# A nanobody against a VOC domain-containing protein

Let us begin with a tryptophan. It sits on a strand of our target, a VOC domain-containing protein, just ahead of a stretch rich in aspartate. Our binder is a nanobody. Every structure here is predicted, and every binding outcome is inferred from those structures, never measured.

Target: MTARGSAASIAPHTPCSHPLGRIAMLHHLSLGVSAIDTSVTFYDAVLGALGYVRVWSDLAPGTDDQAVGYGWAGGGDKLALKQSTAVPLAAGAGFHLAFSAASTAAVDAFYAAALQYGGRCNGAPGLRPDYGDDYYAAFVIDPDGHRIEAVHNQPAG

Starting nanobody: QLQLVESGGGLVQAGGSMRLSCAASGTISDYKMGWHRQAPGKQRELVAKIYGGKAYYDDSVKGRFTISRDNTKNTVYLQMNSLKVEDTAVYYCAARPKEHFYPAYWGQGTQVTVSS

Numbering is sequential along each chain. Initially, the binder's framework hydrogen-bonds to the backbone of target Ser57 and joins CDR3 in covering our tryptophan, Trp56. Mutations are always in the binder, and the partners they touch belong to the target. Each trial starts from the running best, which changes only when a variant is favored.

## The acidic patch and Trp56

Trial 1 puts glutamate in place of Lys32, which salt-bridges Asp65 from CDR1, and histidine in place of Tyr102, which rests on Trp56 from CDR3. Computed binding goes down sharply, and no reliable pose emerges. Repulsion from Asp65 is plausible, but the mutations cannot be separated.

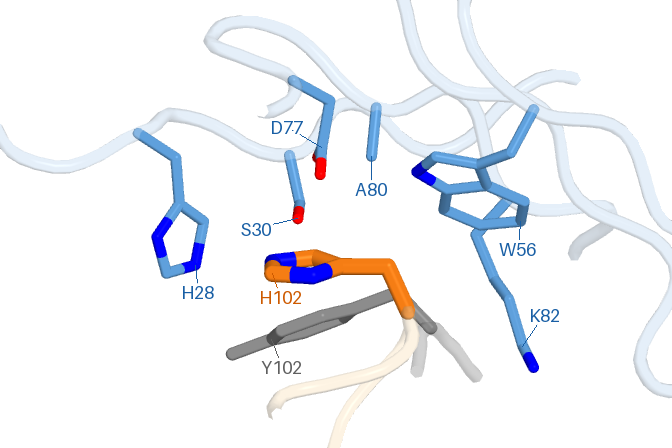
Histidine (new, orange) in place of Tyr102 (old, gray), with target His28, Trp56 and Asp77 in blue. Throughout, dashed lines are the polar contacts of just the one model drawn; the text counts only contacts that most of the models share.

Trial 2 tries tyrosine in place of Lys49, a CDR2 residue that touches Thr63 and salt-bridges Asp58 and Asp65. The calculation strongly disfavors it. The pose is uncertain, probably because both acids lose a positive partner.

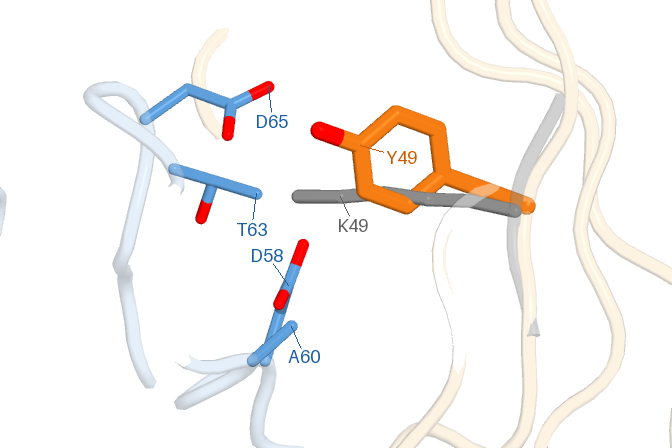
Tyrosine in place of Lys49, overlaid on the earlier pose, with target Asp58, Thr63 and Asp65.

In trial 3 we have tyrosine in place of Pro103, which lies against Trp56 from CDR3. This is predicted to diminish binding. No dependable pose results; perhaps the bulky ring fits poorly here.

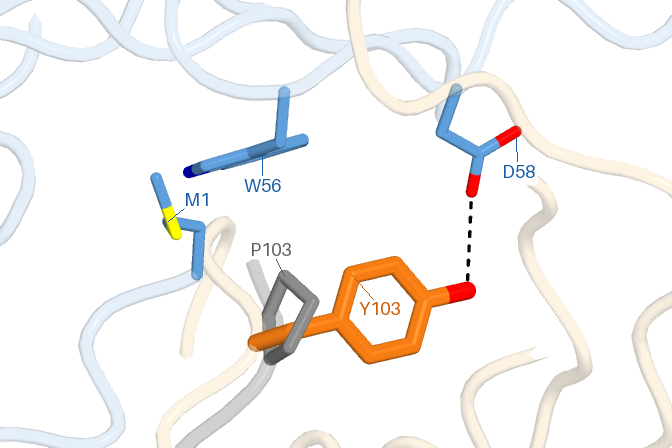
Tyrosine in place of Pro103, with target Trp56 and Asp58.

Trial 4 combines alanine in place of Lys32, the partner of Asp65, with asparagine in place of Phe101, which leans on Lys82 from CDR3. Computed binding goes down. The model cannot place the binder reliably, so this trial alone cannot tell us why.

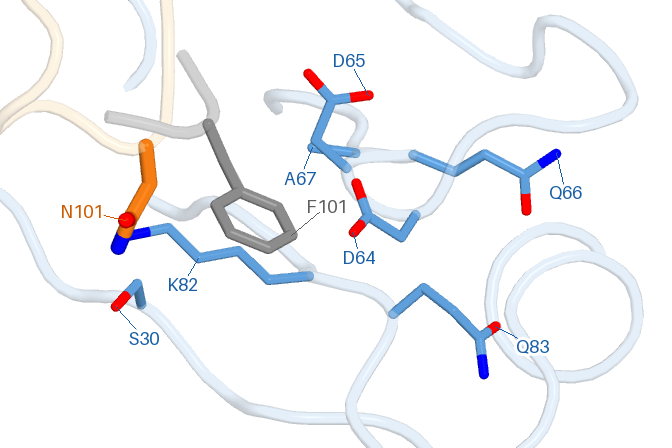
Asparagine in place of Phe101, overlaid on the earlier pose, with target Asp65 and Lys82.

Trial 5 takes asparagine in place of Phe101 alone, again changing the neighbor of Lys82. It is predicted to boost binding and becomes the running best. Asn101 hydrogen-bonds to the Asp65 backbone. Elsewhere in the binder, His100 gains a backbone hydrogen bond to Lys82 and Tyr102 a hydrogen bond to Asp77, while Arg96 loses its salt bridge to Asp65. A small polar residue may let the loop settle better. Looking back, losing Lys32 is the likely cost in trial 4.

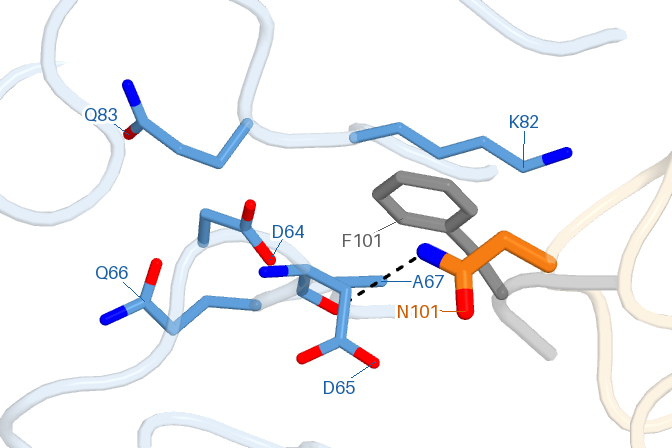
Asparagine in place of Phe101, with target Asp65, Gln66 and Lys82.

## Around Asp58 and the adjoining loop

Trial 6 puts asparagine in place of Arg96, which reaches from CDR3 to salt-bridge Asp58 and hydrogen-bond to the Asp65 backbone. The mutation is disfavored by the calculation. Asn96 holds no lasting contact, presumably being too short and uncharged. Binder His100 and Asn101 lose their hydrogen bonds, although the loop gains packing on Lys82 and Trp56.

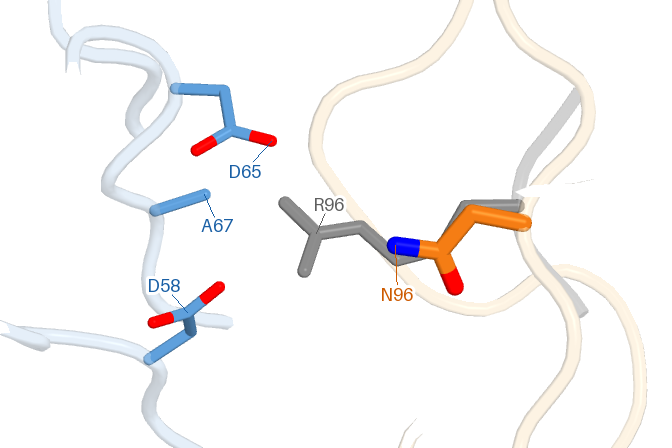
Asparagine in place of Arg96, with target Asp58 and Asp65.

For trial 7, consider phenylalanine in place of Tyr57, a CDR2 residue that only grazes Ala60 and Pro61. Computed binding is essentially unchanged, and we keep tyrosine. Phenylalanine grazes the same pair, suggesting that the hydroxyl contributes little.

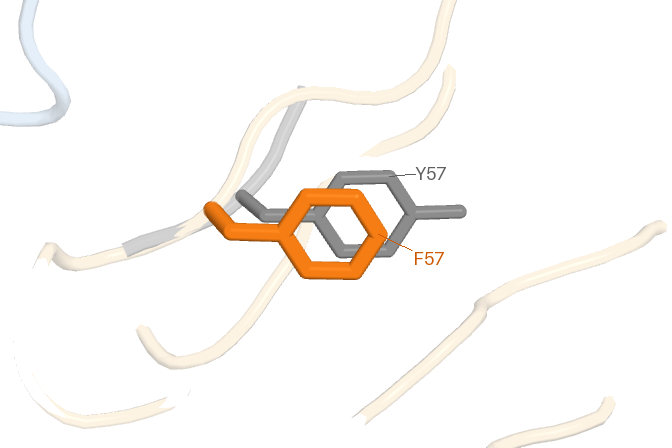
Phenylalanine in place of Tyr57, with no target residue near enough to draw.

Trial 8 puts threonine in place of Lys49, which bridges Asp58 and Asp65 and now also hydrogen-bonds to Thr63. Computed binding goes down steeply, leaving no trustworthy pose. Threonine, like tyrosine, lacks the charge these acids seem to need.

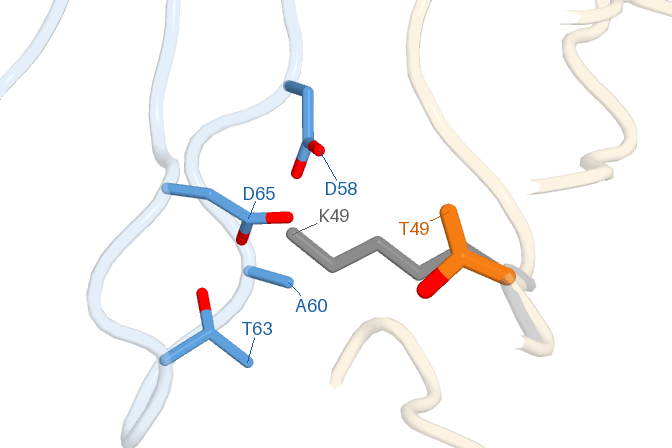
Threonine in place of Lys49, overlaid on the earlier pose, with target Asp58, Thr63 and Asp65.

Trial 9 brings proline in place of Ala55 in CDR2, phenylalanine in place of Arg96, and tyrosine in place of His100. Ala55 has no stable partner, Arg96 holds Asp58 and Asp65, and the His100 backbone bonds to Lys82. Together they are predicted to diminish binding. Tyr100 rests against Lys82, while Pro55 and Phe96 make no consistent contact. Losing arginine is a reasonable suspect, though it is not isolated here.

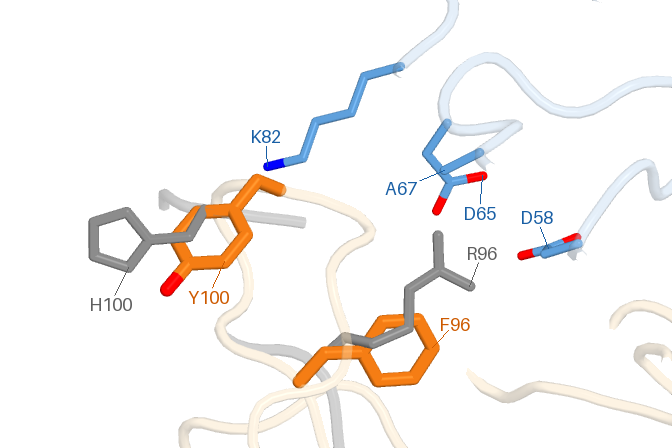
Phenylalanine in place of Arg96 and tyrosine in place of His100, with target Asp58, Asp65 and Lys82.

Trial 10 pairs histidine in place of Lys49, between Asp58 and Asp65, with arginine in place of Asn101, which bonds to the Asp65 backbone. The pair is heavily disfavored by the calculation, and its pose is unresolved. Histidine is short and mostly neutral, which fits the other Lys49 results, but arginine may contribute too.

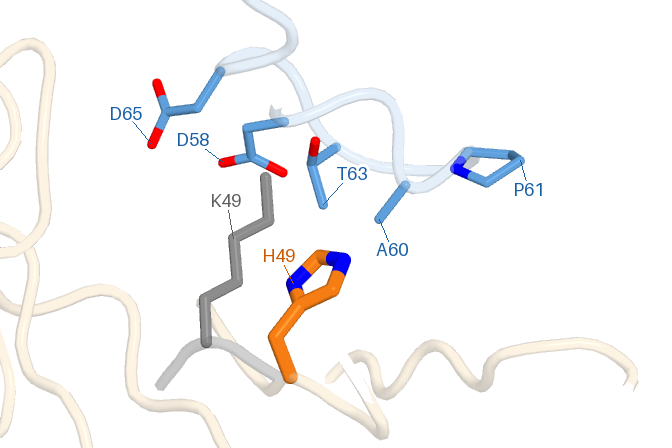
Histidine in place of Lys49, with target Asp58, Thr63 and Asp65.

Trial 11 tries lysine in place of Arg96, the partner of Asp58 and the Asp65 backbone. Computed binding goes down. Lysine salt-bridges both acids, and the loop gains packing on Lys82 and Trp56, yet the hydrogen bonds from binder positions 96 and 100 disappear. Charge alone seems insufficient; arginine's broad guanidinium group may help organize the loop.

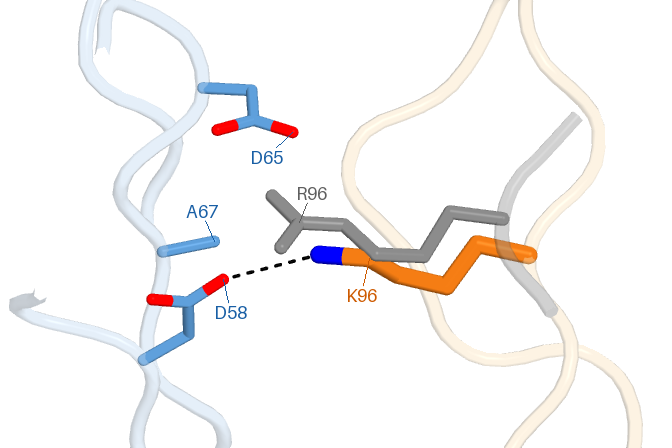
Lysine in place of Arg96, with target Asp58 and Asp65.

## CDR3 and its neighbors

Trial 12 puts glutamine in place of His100 and tyrosine in place of Asn101, residues that hydrogen-bond to Lys82 and Asp65 respectively. The calculation disfavors the combination. Gln100 finds no regular partner, and Tyr101 lies against Lys82 as the original phenylalanine does. That packing apparently cannot repay the lost bonds.

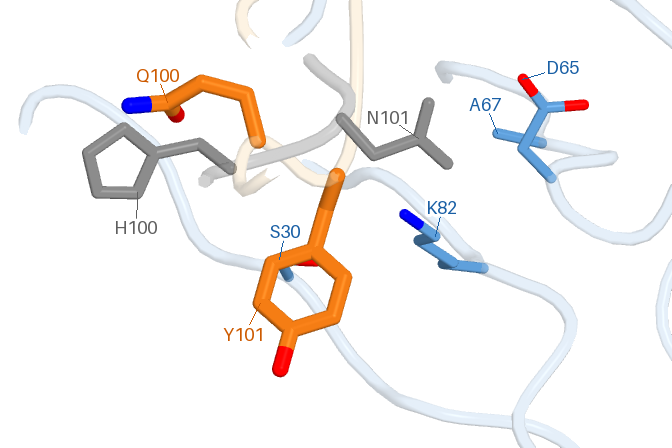
Glutamine in place of His100 and tyrosine in place of Asn101, with target Asp65 and Lys82.

Trial 13 introduces lysine in place of Tyr51, tyrosine in place of His100, and arginine in place of Tyr102. Tyr51, in CDR2, has no stable contact; His100 bonds to Lys82; Tyr102 touches His28 and Ala80 and hydrogen-bonds to Asp77. Computed binding goes up, and all three join the running best.

Lys51 salt-bridges Asp64 and Asp65, while Arg102 salt-bridges Asp77 and lies against His28 and Trp56. Tyr100 has no lasting contact, and binder Asn101 gains packing on Lys82. Better charge pairing is the likely reason, though no single mutation can claim it.

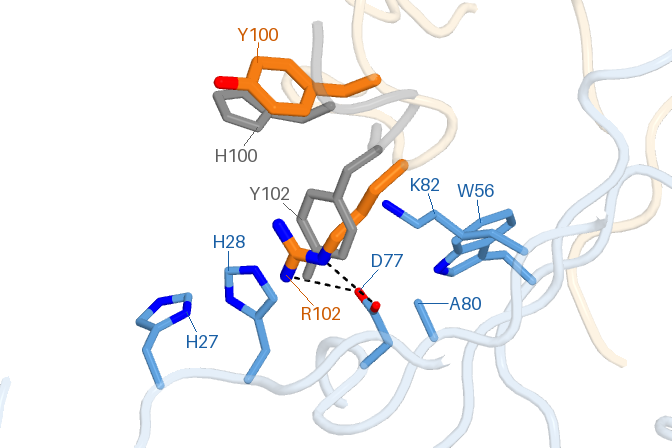
Arginine in place of Tyr102 and tyrosine in place of His100, with target His28, Trp56, Asp77 and Lys82.

Trial 14 puts arginine in place of Tyr56, which touches Thr63 from CDR2; glutamine in place of Asn101, which contacts Asp65 and Lys82; and alanine in place of Pro103, beside Trp56. This is predicted to diminish binding greatly. Arg56 still touches Thr63, but Gln101 only brushes the target and Ala103 shifts to His28. Binder Leu46, Lys51 and Arg102 lose packing on Ala60, Asp65 and Trp56 respectively, while Tyr100 gains some on Lys82. The interface seems to loosen broadly.

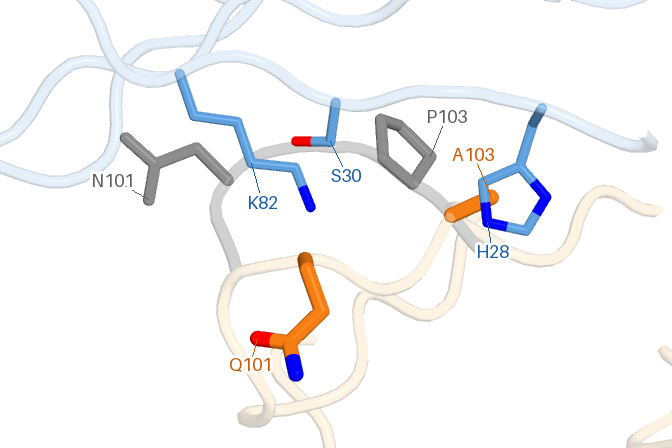
Glutamine in place of Asn101 and alanine in place of Pro103, with the old binder overlaid on the new pose beside target His28, Ser30 and Lys82.

Trial 15 tests phenylalanine in place of Arg96, which in this running best salt-bridges both Asp58 and Asp65. Computed binding goes down a long way. The ring makes no sustained contact, probably because a nonpolar group offers these acids little.

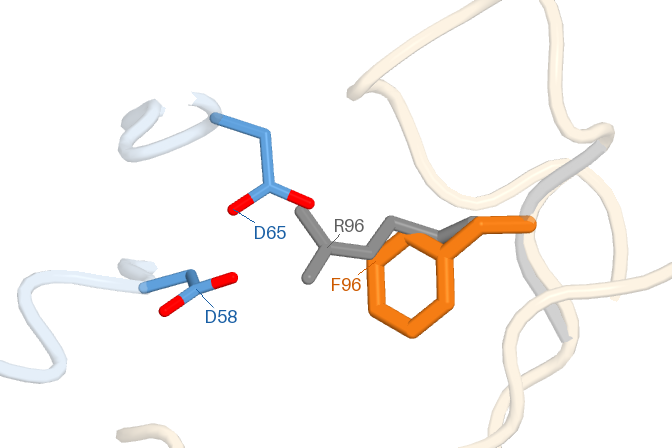
Phenylalanine in place of Arg96, with target Asp58 and Asp65.

Trial 16 combines aspartate in place of Pro97, which has no regular partner, with glutamine in place of Pro103, against Trp56. The pair is favored by the calculation and carried forward. Gln103 stays on Trp56, and Asp97 remains unengaged. Binder Tyr100 gains a backbone hydrogen bond to Lys82, while Asn101 and Arg102 lose packing on Asp65 and Trp56. These contacts do not clearly explain the gain; removing prolines may relax the loop.

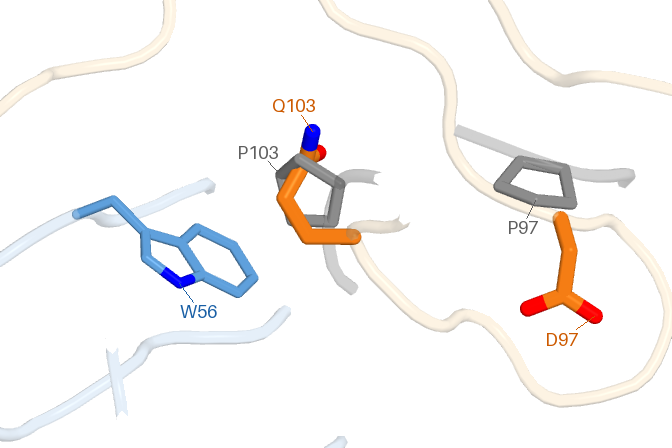
Aspartate in place of Pro97 and glutamine in place of Pro103, with target Trp56.

Trial 17 puts arginine in place of Asn101, bonded to the Asp65 backbone, and valine in place of Gln103, on Trp56. Computed binding goes down. Arg101 touches Asp65 and Lys82 and bonds to the backbones of Asp64 and Gln83. Val103 stays on Trp56, and binder Arg102 gains a bond to the Asp77 backbone. The contacts leave this decline unexplained.

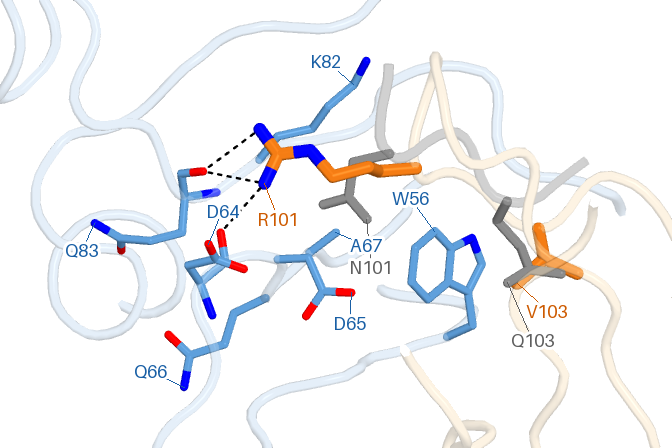
Arginine in place of Asn101 and valine in place of Gln103, with target Trp56, Asp64, Asp65 and Gln83.

## The whole interface

Our overall best comes from trial 16 and carries Lys51, Asp97, Tyr100, Asn101, Arg102 and Gln103. The calculation strongly favors it over the start and models its interface confidently.

Final nanobody: QLQLVESGGGLVQAGGSMRLSCAASGTISDYKMGWHRQAPGKQRELVAKIKGGKAYYDDSVKGRFTISRDNTKNTVYLQMNSLKVEDTAVYYCAARDKEYNRQAYWGQGTQVTVSS

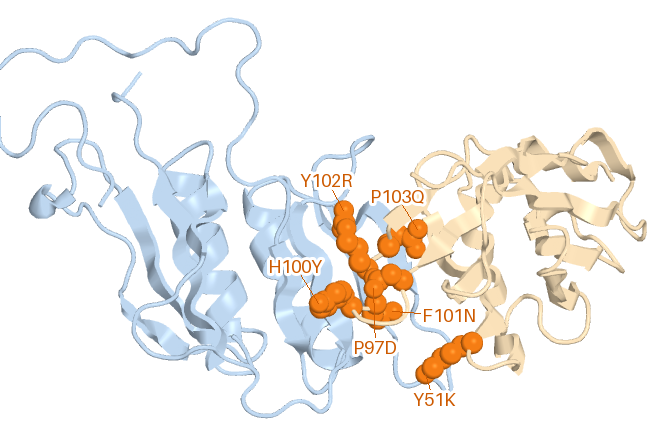
The final complex, with the target pale blue, the binder pale orange, and side chains that differ from the start as orange spheres.

So what does this target want? The predictions favor positive side chains facing its Asp58, Asp64 and Asp65: lysines at binder positions 32 and 49, arginine specifically at 96, and probably lysine at 51. They favor a small, polar asparagine at 101. Arg102 and Gln103, resting on target His28 and Trp56, are supported only in combination with other mutations.

Underneath, binder His36, Gln43, Arg44 and Leu46 hydrogen-bond to the target strand around Ser57, and binder Trp106 meets target Trp56, though no trial tests these positions. The predictions argue against removing the charges at 32, 49 or 96, against tyrosine at 103 and, more tentatively, against larger residues at 101, even when they add contacts.